The binder covers a mostly helical surface of a DUF3263 domain-containing protein from Kocuria, where leucine, proline, methionine and alanine form a nonpolar patch bordered by arginines and a glutamate. All structures and binding effects here are computed predictions, not experimental measurements.

Target sequence: MPDGEAAPGGKDPGEGTGLDAVDREILSLENLQWKYQGAKEMEIRRRLNLSPTHYYQRLNVLIDTRAALEHDPMLVARLRRQRGDHG

Starting minibinder, 90 residues: PSPFEILLAHSKKEKKQADSAPVSKVPAIQDFQLFTLEQLAKALPSSYRGKIKKVYKLAANPKLEKKSLKPILKGIIPLLKKAVAIERAQ

A model of the two together, with the target as the first chain:
């Protein structure tokens, strides 16, 4: 696996479905504990160049995907339960 | 893989690691077990509701301890296998 070409977890063309870099970063940000919402919103803008509105819209779609569930099942389960979606 | 195949694979991993899991991870593992049971309740025939309710009651215990995880996962894994089998038969 070439180090300079890949995120962690390998970069073979046929290694299966995965998340794009933006979606992985969204899930990474959701795994952090934030003392203040303003700090989270600053990091969202800094890392992703997204408004908070667009970030949460994208997150809502993302956590319904099979790729996100496979990437981090415990996080996705938590986020879906917090949204109130049990299915 | 399908959503139930993903949940099954993760549940098997959790069961294998239950004895070594840190106490700090128990709440996250509990929440995942409750999520899984809620998904199973929607997917399995009503004849499974008694089994699901029994395991859900154990998993939802607010005083859940590390030593209780393995029995709960032993209840969940056969239900997940049934859900996968139903998916594959369709």
């Amino acid at each position: 696996m070439p180090d300079g070409e890949a995120a962690p977890g390998g970069k073979d063309p046929g290694e299966g479905t995965g998340l794009d870099a933006v979606d992985r970063e969204i899930l990474s940000l959701e795994n952090l504990q934030w003392k203040y919402q303003g700090a989270k919103e600053m990091e969202i803008r800094r890392r992703l160049n997204l408004s908070p509105t667009h970030y949460y819209q994208r997150l809502n779609v993302l956590i319904d995907t099979r790729a996100a569930l496979e990437h981090d099942p415990m996080l996705v389960a938590r986020l879906r339960r917090q949204r109130g979606d049990h299915g | 893989p399908s959503p139930f195949e993903i949940l099954l694979a993760h549940s098997k991993k959790e069961k294998k690691q239950a004895d070594s899991a840190p106490v700090s991870k128990v709440p996250a593992i509990q929440d995942f077990q409750l999520f899984t049971l809620e998904q199973l309740a929607k997917a399995l025939p009503s004849s499974y509701r008694g089994k699901i309710k029994k395991v859900y009651k154990l998993a939802a215990n607010p005083k859940l301890e590390k030593k209780s995880l393995k029995p709960i996962l032993k209840g969940i894994i056969p239900l997940l296998k049934k859900a996968v089998a139903i998916e594959r038969a369709q």

From the binder's first helix, I6 and L7 rest against target L69, and H10 against target P73 and M74. The second helix lays F32 and F35 across the stretch from target P73 to R81, while binder D31 and E38 form salt bridges with R81. Each variant is made from the best design so far, the baseline, and compared with it.

## Variant 1: H10V/F35S

The predicted verdict on H10V/F35S is strongly destabilizing for binding. In the baseline, H10 covers target P73 and M74, and F35 lies against target A77, R80 and R81. With both rings replaced by small side chains, the binder cannot be placed reliably. Lost packing is the likely cause, though either change could be responsible.

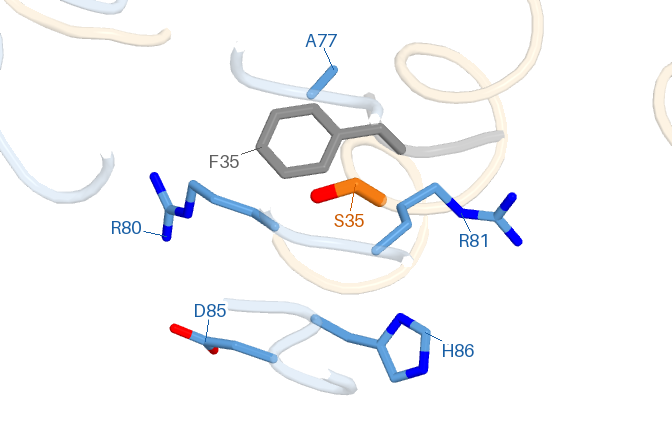
F35S laid onto the baseline pose near target A77, R80 and R81, with the old side chain gray, the new one orange and target residues blue. Here and below, any dashes link polar atoms that lie close in one sampled model; a bond that most other predictions lack is treated as absent in the text.

## Variant 2: H10W/K42N

If H10W/K42N goes ahead, the baseline is expected to remain the better binder. W10 keeps histidine's contacts with target P73 and M74, but N42 gives up lysine's contact with target G87, and binder I6 loses target R66. The larger ring may nudge the first helix, although its effect cannot be separated from that of K42N.

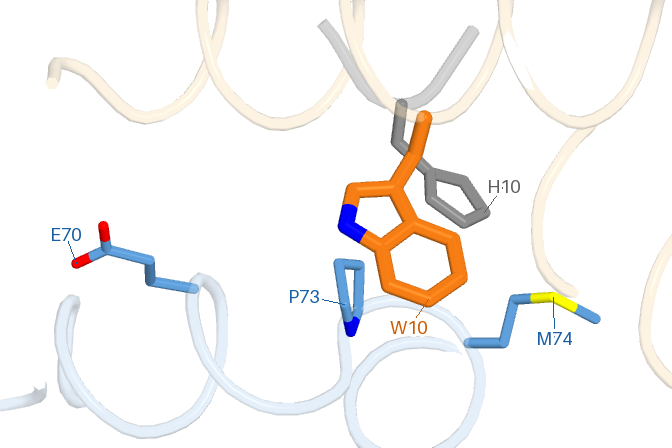
H10W beside target E70, P73 and M74.

## Variant 3: F32M

The F32M variant is modelled to engage the target far less strongly than the baseline. F32 sits on target P73, M74 and A77, and methionine leaves the complex without a dependable arrangement. Both are hydrophobic, so the flat, rigid shape of the ring probably matters.

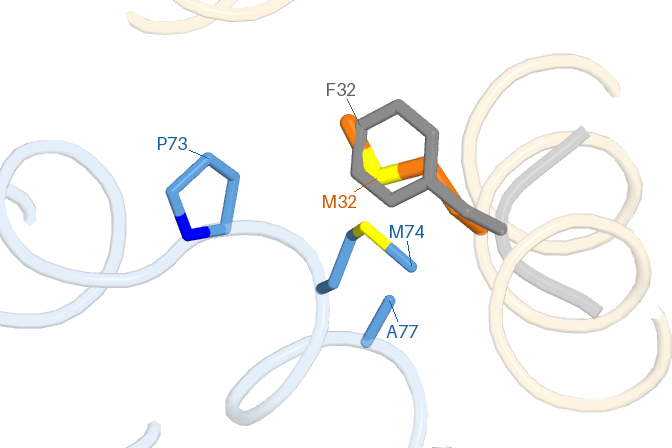
F32M with target P73, M74 and A77.

## Variant 4: I29K/D31S

Should the binder carry I29K/D31S, its predicted affinity falls sharply. Serine removes the charge that pairs with target R81, and lysine puts a positive charge where I29 grazes target M74. Either could be unwelcome on this arginine-rich surface, but no trustworthy binding mode emerges to distinguish them.

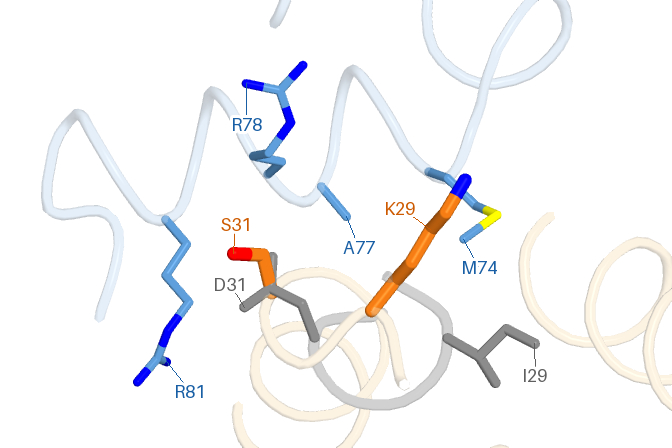
I29K and D31S near target M74, A77, R78 and R81.

## Variant 5: P3Y

P3Y is computed to be destabilizing for binding. Proline only brushes target L69, whereas tyrosine packs against it and hydrogen-bonds to target R80. However, binder I6 loses target R66, and binder E38 loses its hydrogen bond and packing with target H86. Those losses seem to outweigh the local gain.

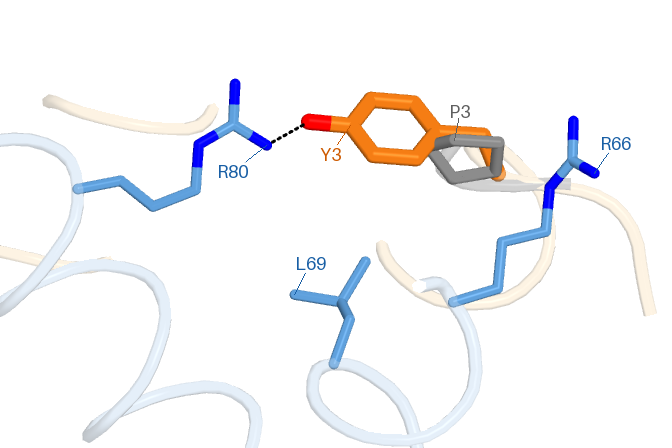
P3Y with target R66, L69 and R80.

## Variant 6: S2W/I6N

Make S2W/I6N, and the baseline is predicted to be the better binder by far. S2 scarcely reaches target R66, while I6 nestles among target R66, L69 and E70. The variant's placement is uncertain. A polar amide plausibly suits that packing site poorly, though the bulky tryptophan may contribute.

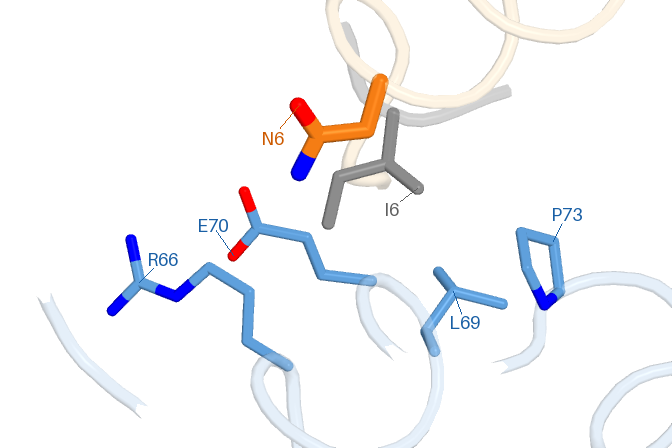
I6N laid onto the baseline pose beside target R66, L69, E70 and P73.

## Variant 7: D31E

The D31E variant is predicted to engage the target far more strongly than the baseline. Both acids form a salt bridge from the second helix to target R81, so the contacts alone do not explain the gain. Glutamate's extra methylene may let the charges meet with less strain, and glutamate generally favors helices more than aspartate does. D31E is carried forward.

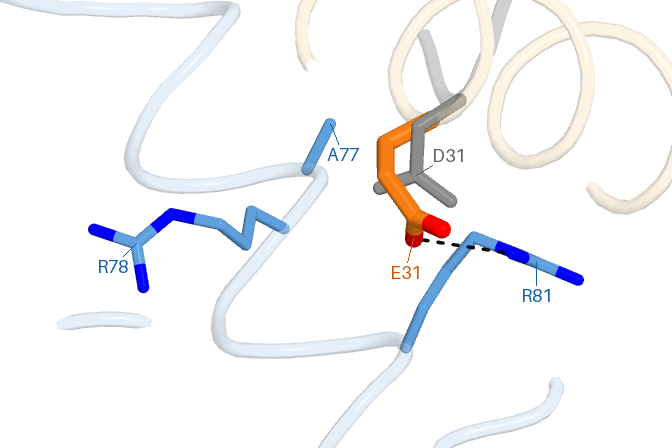
D31E near target A77, R78 and R81.

## Variant 8: P3E/F4L

With P3E/F4L, the binder's expected affinity rises. Where proline only skims target L69, E3 lies against target R66 and L69 and forms a salt bridge with target R80. Neither F4 nor L4 makes a lasting target contact, so E3 is the likelier contributor, though it is not tested alone. Both changes join D31E in the baseline.

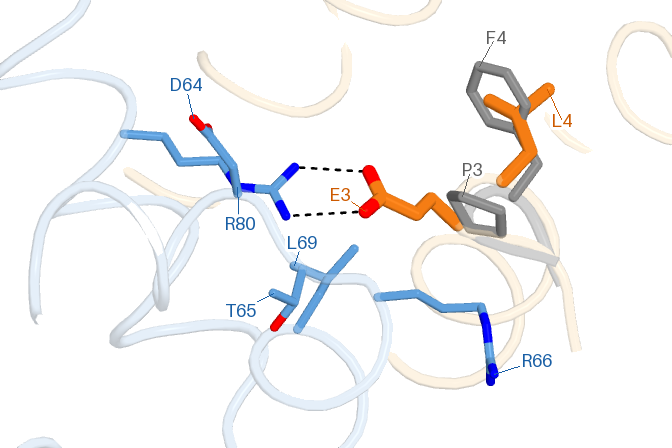
P3E and F4L with target R66, L69 and R80.

## Variant 9: F32W/F35N

For F32W/F35N, the computed verdict is heavily destabilizing for binding. In this baseline F32 covers target P73 and M74, and F35 covers target A77, R80 and R81. The variant has no reliable docking arrangement. Tryptophan may crowd the first site, asparagine may underfill the second, or both.

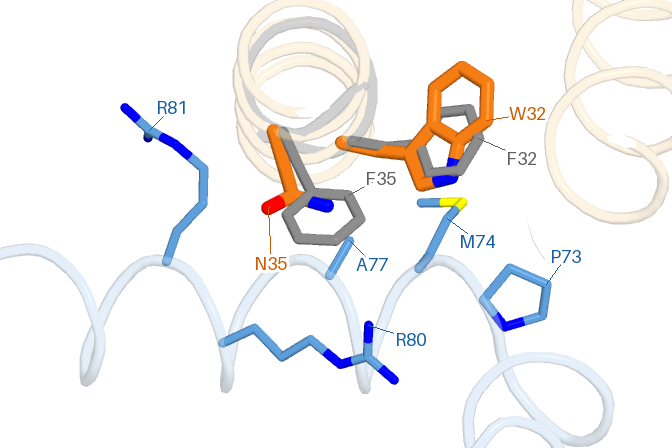
F32W and F35N laid onto the baseline pose against target P73, M74, A77, R80 and R81.

## Variant 10: E31Y/F32I

If E31Y/F32I is made, the modelled baseline stays far ahead as a binder. Y31 leans on target R78 and R81 but cannot keep the salt bridge, and binder E38 loses its packing against R81. I32 retains target P73 and M74 and adds A77. The new packing apparently cannot make up for losing the charge at 31 and the ring at 32 together.

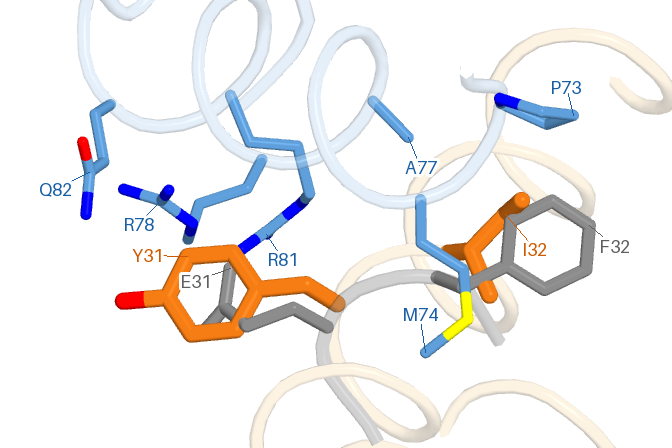
E31Y and F32I with target P73, M74, A77, R78 and R81.

## Variant 11: F35Y

The F35Y variant is expected to engage the target about as strongly as the baseline. Tyrosine preserves the ring's contacts with target A77, R80 and R81 and adds a hydrogen bond to R80. That bond may only repay the cost of taking the hydroxyl out of water. The baseline keeps F35.

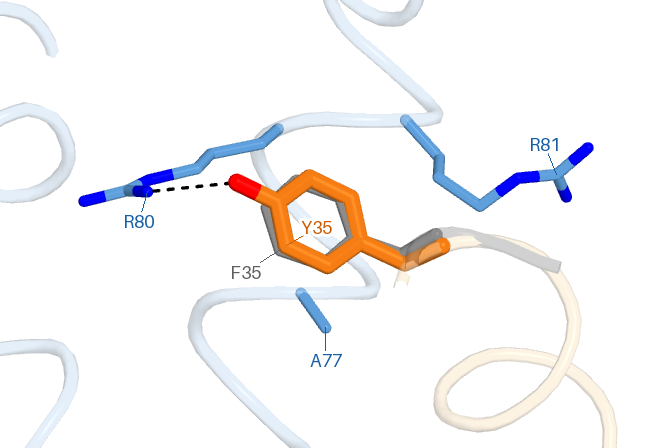
F35Y beside target A77, R80 and R81.

## Variant 12: P1K/E38Q

Should the binder carry P1K/E38Q, its computed affinity holds roughly steady. Binder position 1 trades packing against target E70 for a backbone hydrogen bond to target R66. Q38 hydrogen-bonds to target R81 in place of a salt bridge and packing, and binder Y56 loses its hydrogen bond to R81. The charge at 38 looks dispensable, unless the changes offset each other. Neither is kept.

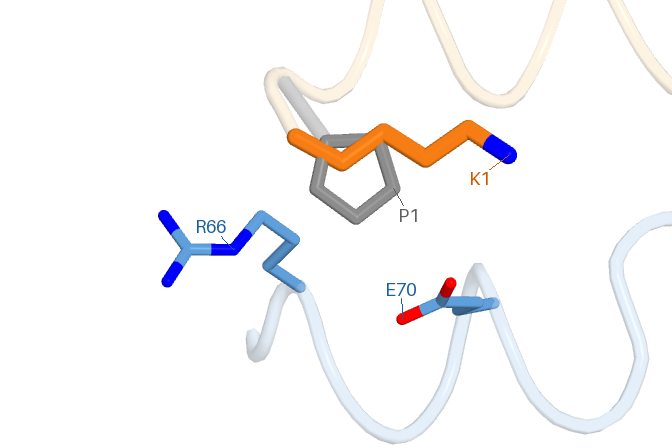
P1K near target R66 and E70.

## Variant 13: A28F

The prediction for A28F is roughly neutral for binding. Alanine hardly reaches target M74, while phenylalanine rests against target R78. This contact may be too peripheral to add much, and A28 stays.

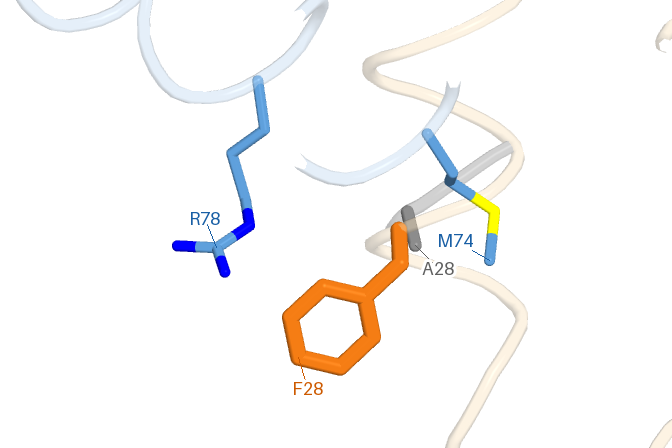
A28F with target M74 and R78.

## Variant 14: H10F/F35D

If H10F/F35D goes ahead, the baseline is predicted to remain much the better binder. F10 keeps histidine's contacts with target P73 and M74. D35 still touches target A77 and R81 and forms a salt bridge with R80. Nearby, binder F32 exchanges target M74 for A77, and the packing of binder E38 moves from target R81 to H86. A salt bridge is probably a poor substitute for the broad ring at 35, though H10F may share the blame.

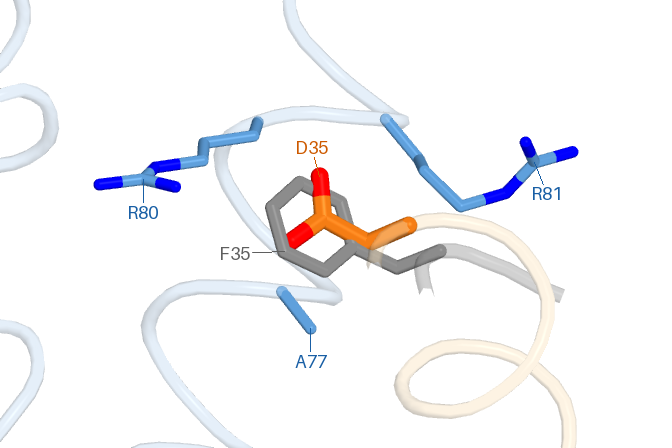
F35D beside target A77, R80 and R81.

## Variant 15: F32I

The F32I variant engages the target less strongly than the baseline in the prediction. Isoleucine keeps target P73 and M74 and also reaches A77, while binder P1 loses target E70. A branched side chain presumably fits less closely than the ring. The drop is smaller than for E31Y/F32I, suggesting that E31Y carries its own cost there.

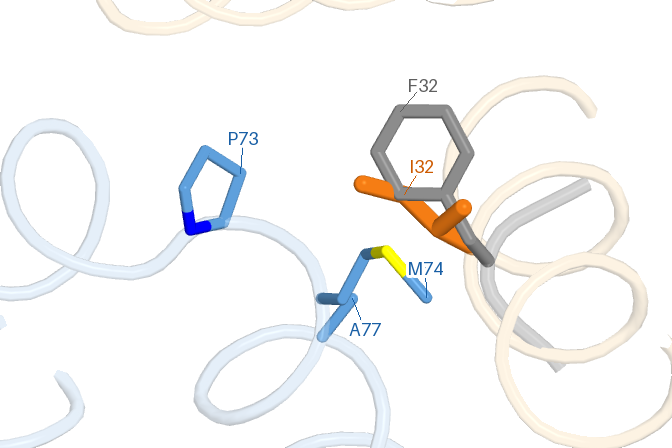
F32I with target P73, M74 and A77.

## Variant 16: P1E/F32W

Give the binder P1E/F32W and its modelled affinity falls steeply. Baseline P1 touches target E70 and F32 covers target P73 and M74, but the variant cannot be positioned with confidence. Both variants containing W32 fare badly, which hints that it is too large, although here E1 could also repel target E70.

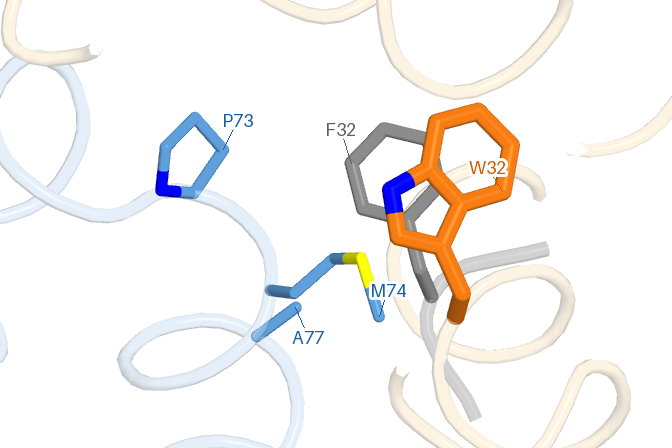
F32W laid onto the baseline pose near target P73, M74 and A77.

## Variant 17: P1M/E3M

The predicted verdict on P1M/E3M is destabilizing for binding. M1 only grazes target R66 and E70, where proline sits against E70. M3 retains target L69 but loses R66 and the salt bridge to R80, and binder L7 loses its contact with L69. This fits a useful role for the acid at position 3, without isolating it.

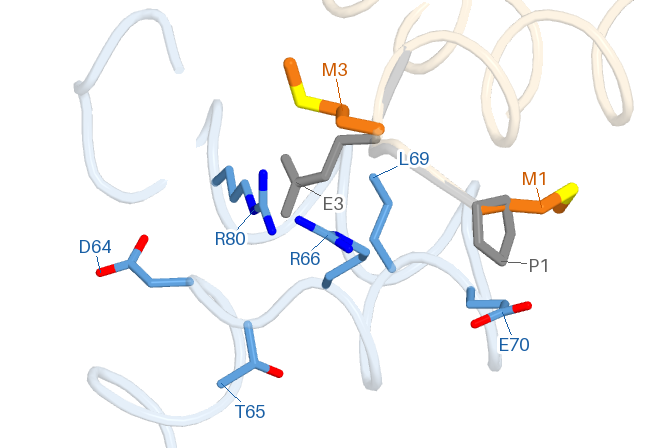
P1M and E3M near target R66, L69, E70 and R80.

## What this target wants

The best design overall is variant 8, carrying P3E/F4L/D31E. It is predicted to bind far better than the start, with a confidently modelled interface.

Final sequence: PSELEILLAHSKKEKKQADSAPVSKVPAIQEFQLFTLEQLAKALPSSYRGKIKKVYKLAANPKLEKKSLKPILKGIIPLLKKAVAIERAQ

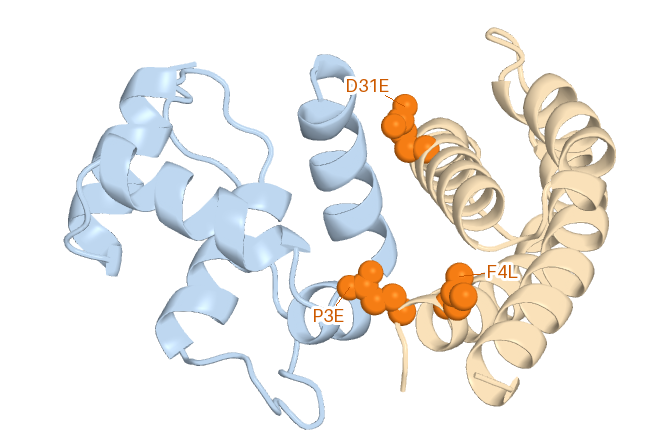
The final complex, with the target pale blue, the binder pale orange and the P3E, F4L and D31E side chains as orange spheres.

The predictions favor a nonpolar center flanked by acids that reach the target's arginines. Glutamate at binder position 31, paired with target R81, is the clearest gain. Glutamate at 3, paired with target R80, also looks favorable, though the evidence comes from paired changes. Phenylalanine is the best residue tried at 32, over target P73 and M74, while 35 accepts phenylalanine or tyrosine against target A77, R80 and R81. Binder I6, L7 and H10 complete the packing, although none is tested alone.

The predictions argue against methionine, isoleucine and probably tryptophan at binder position 32, and against tyrosine at 3. Variants with small polar residues at 6 or 35, or without an acid at 31, also fare badly, always alongside a second change. Extra contacts from A28F or F35Y bring no clear predicted gain, so the priority is to preserve the rings at 32 and 35 and the glutamates at 3 and 31.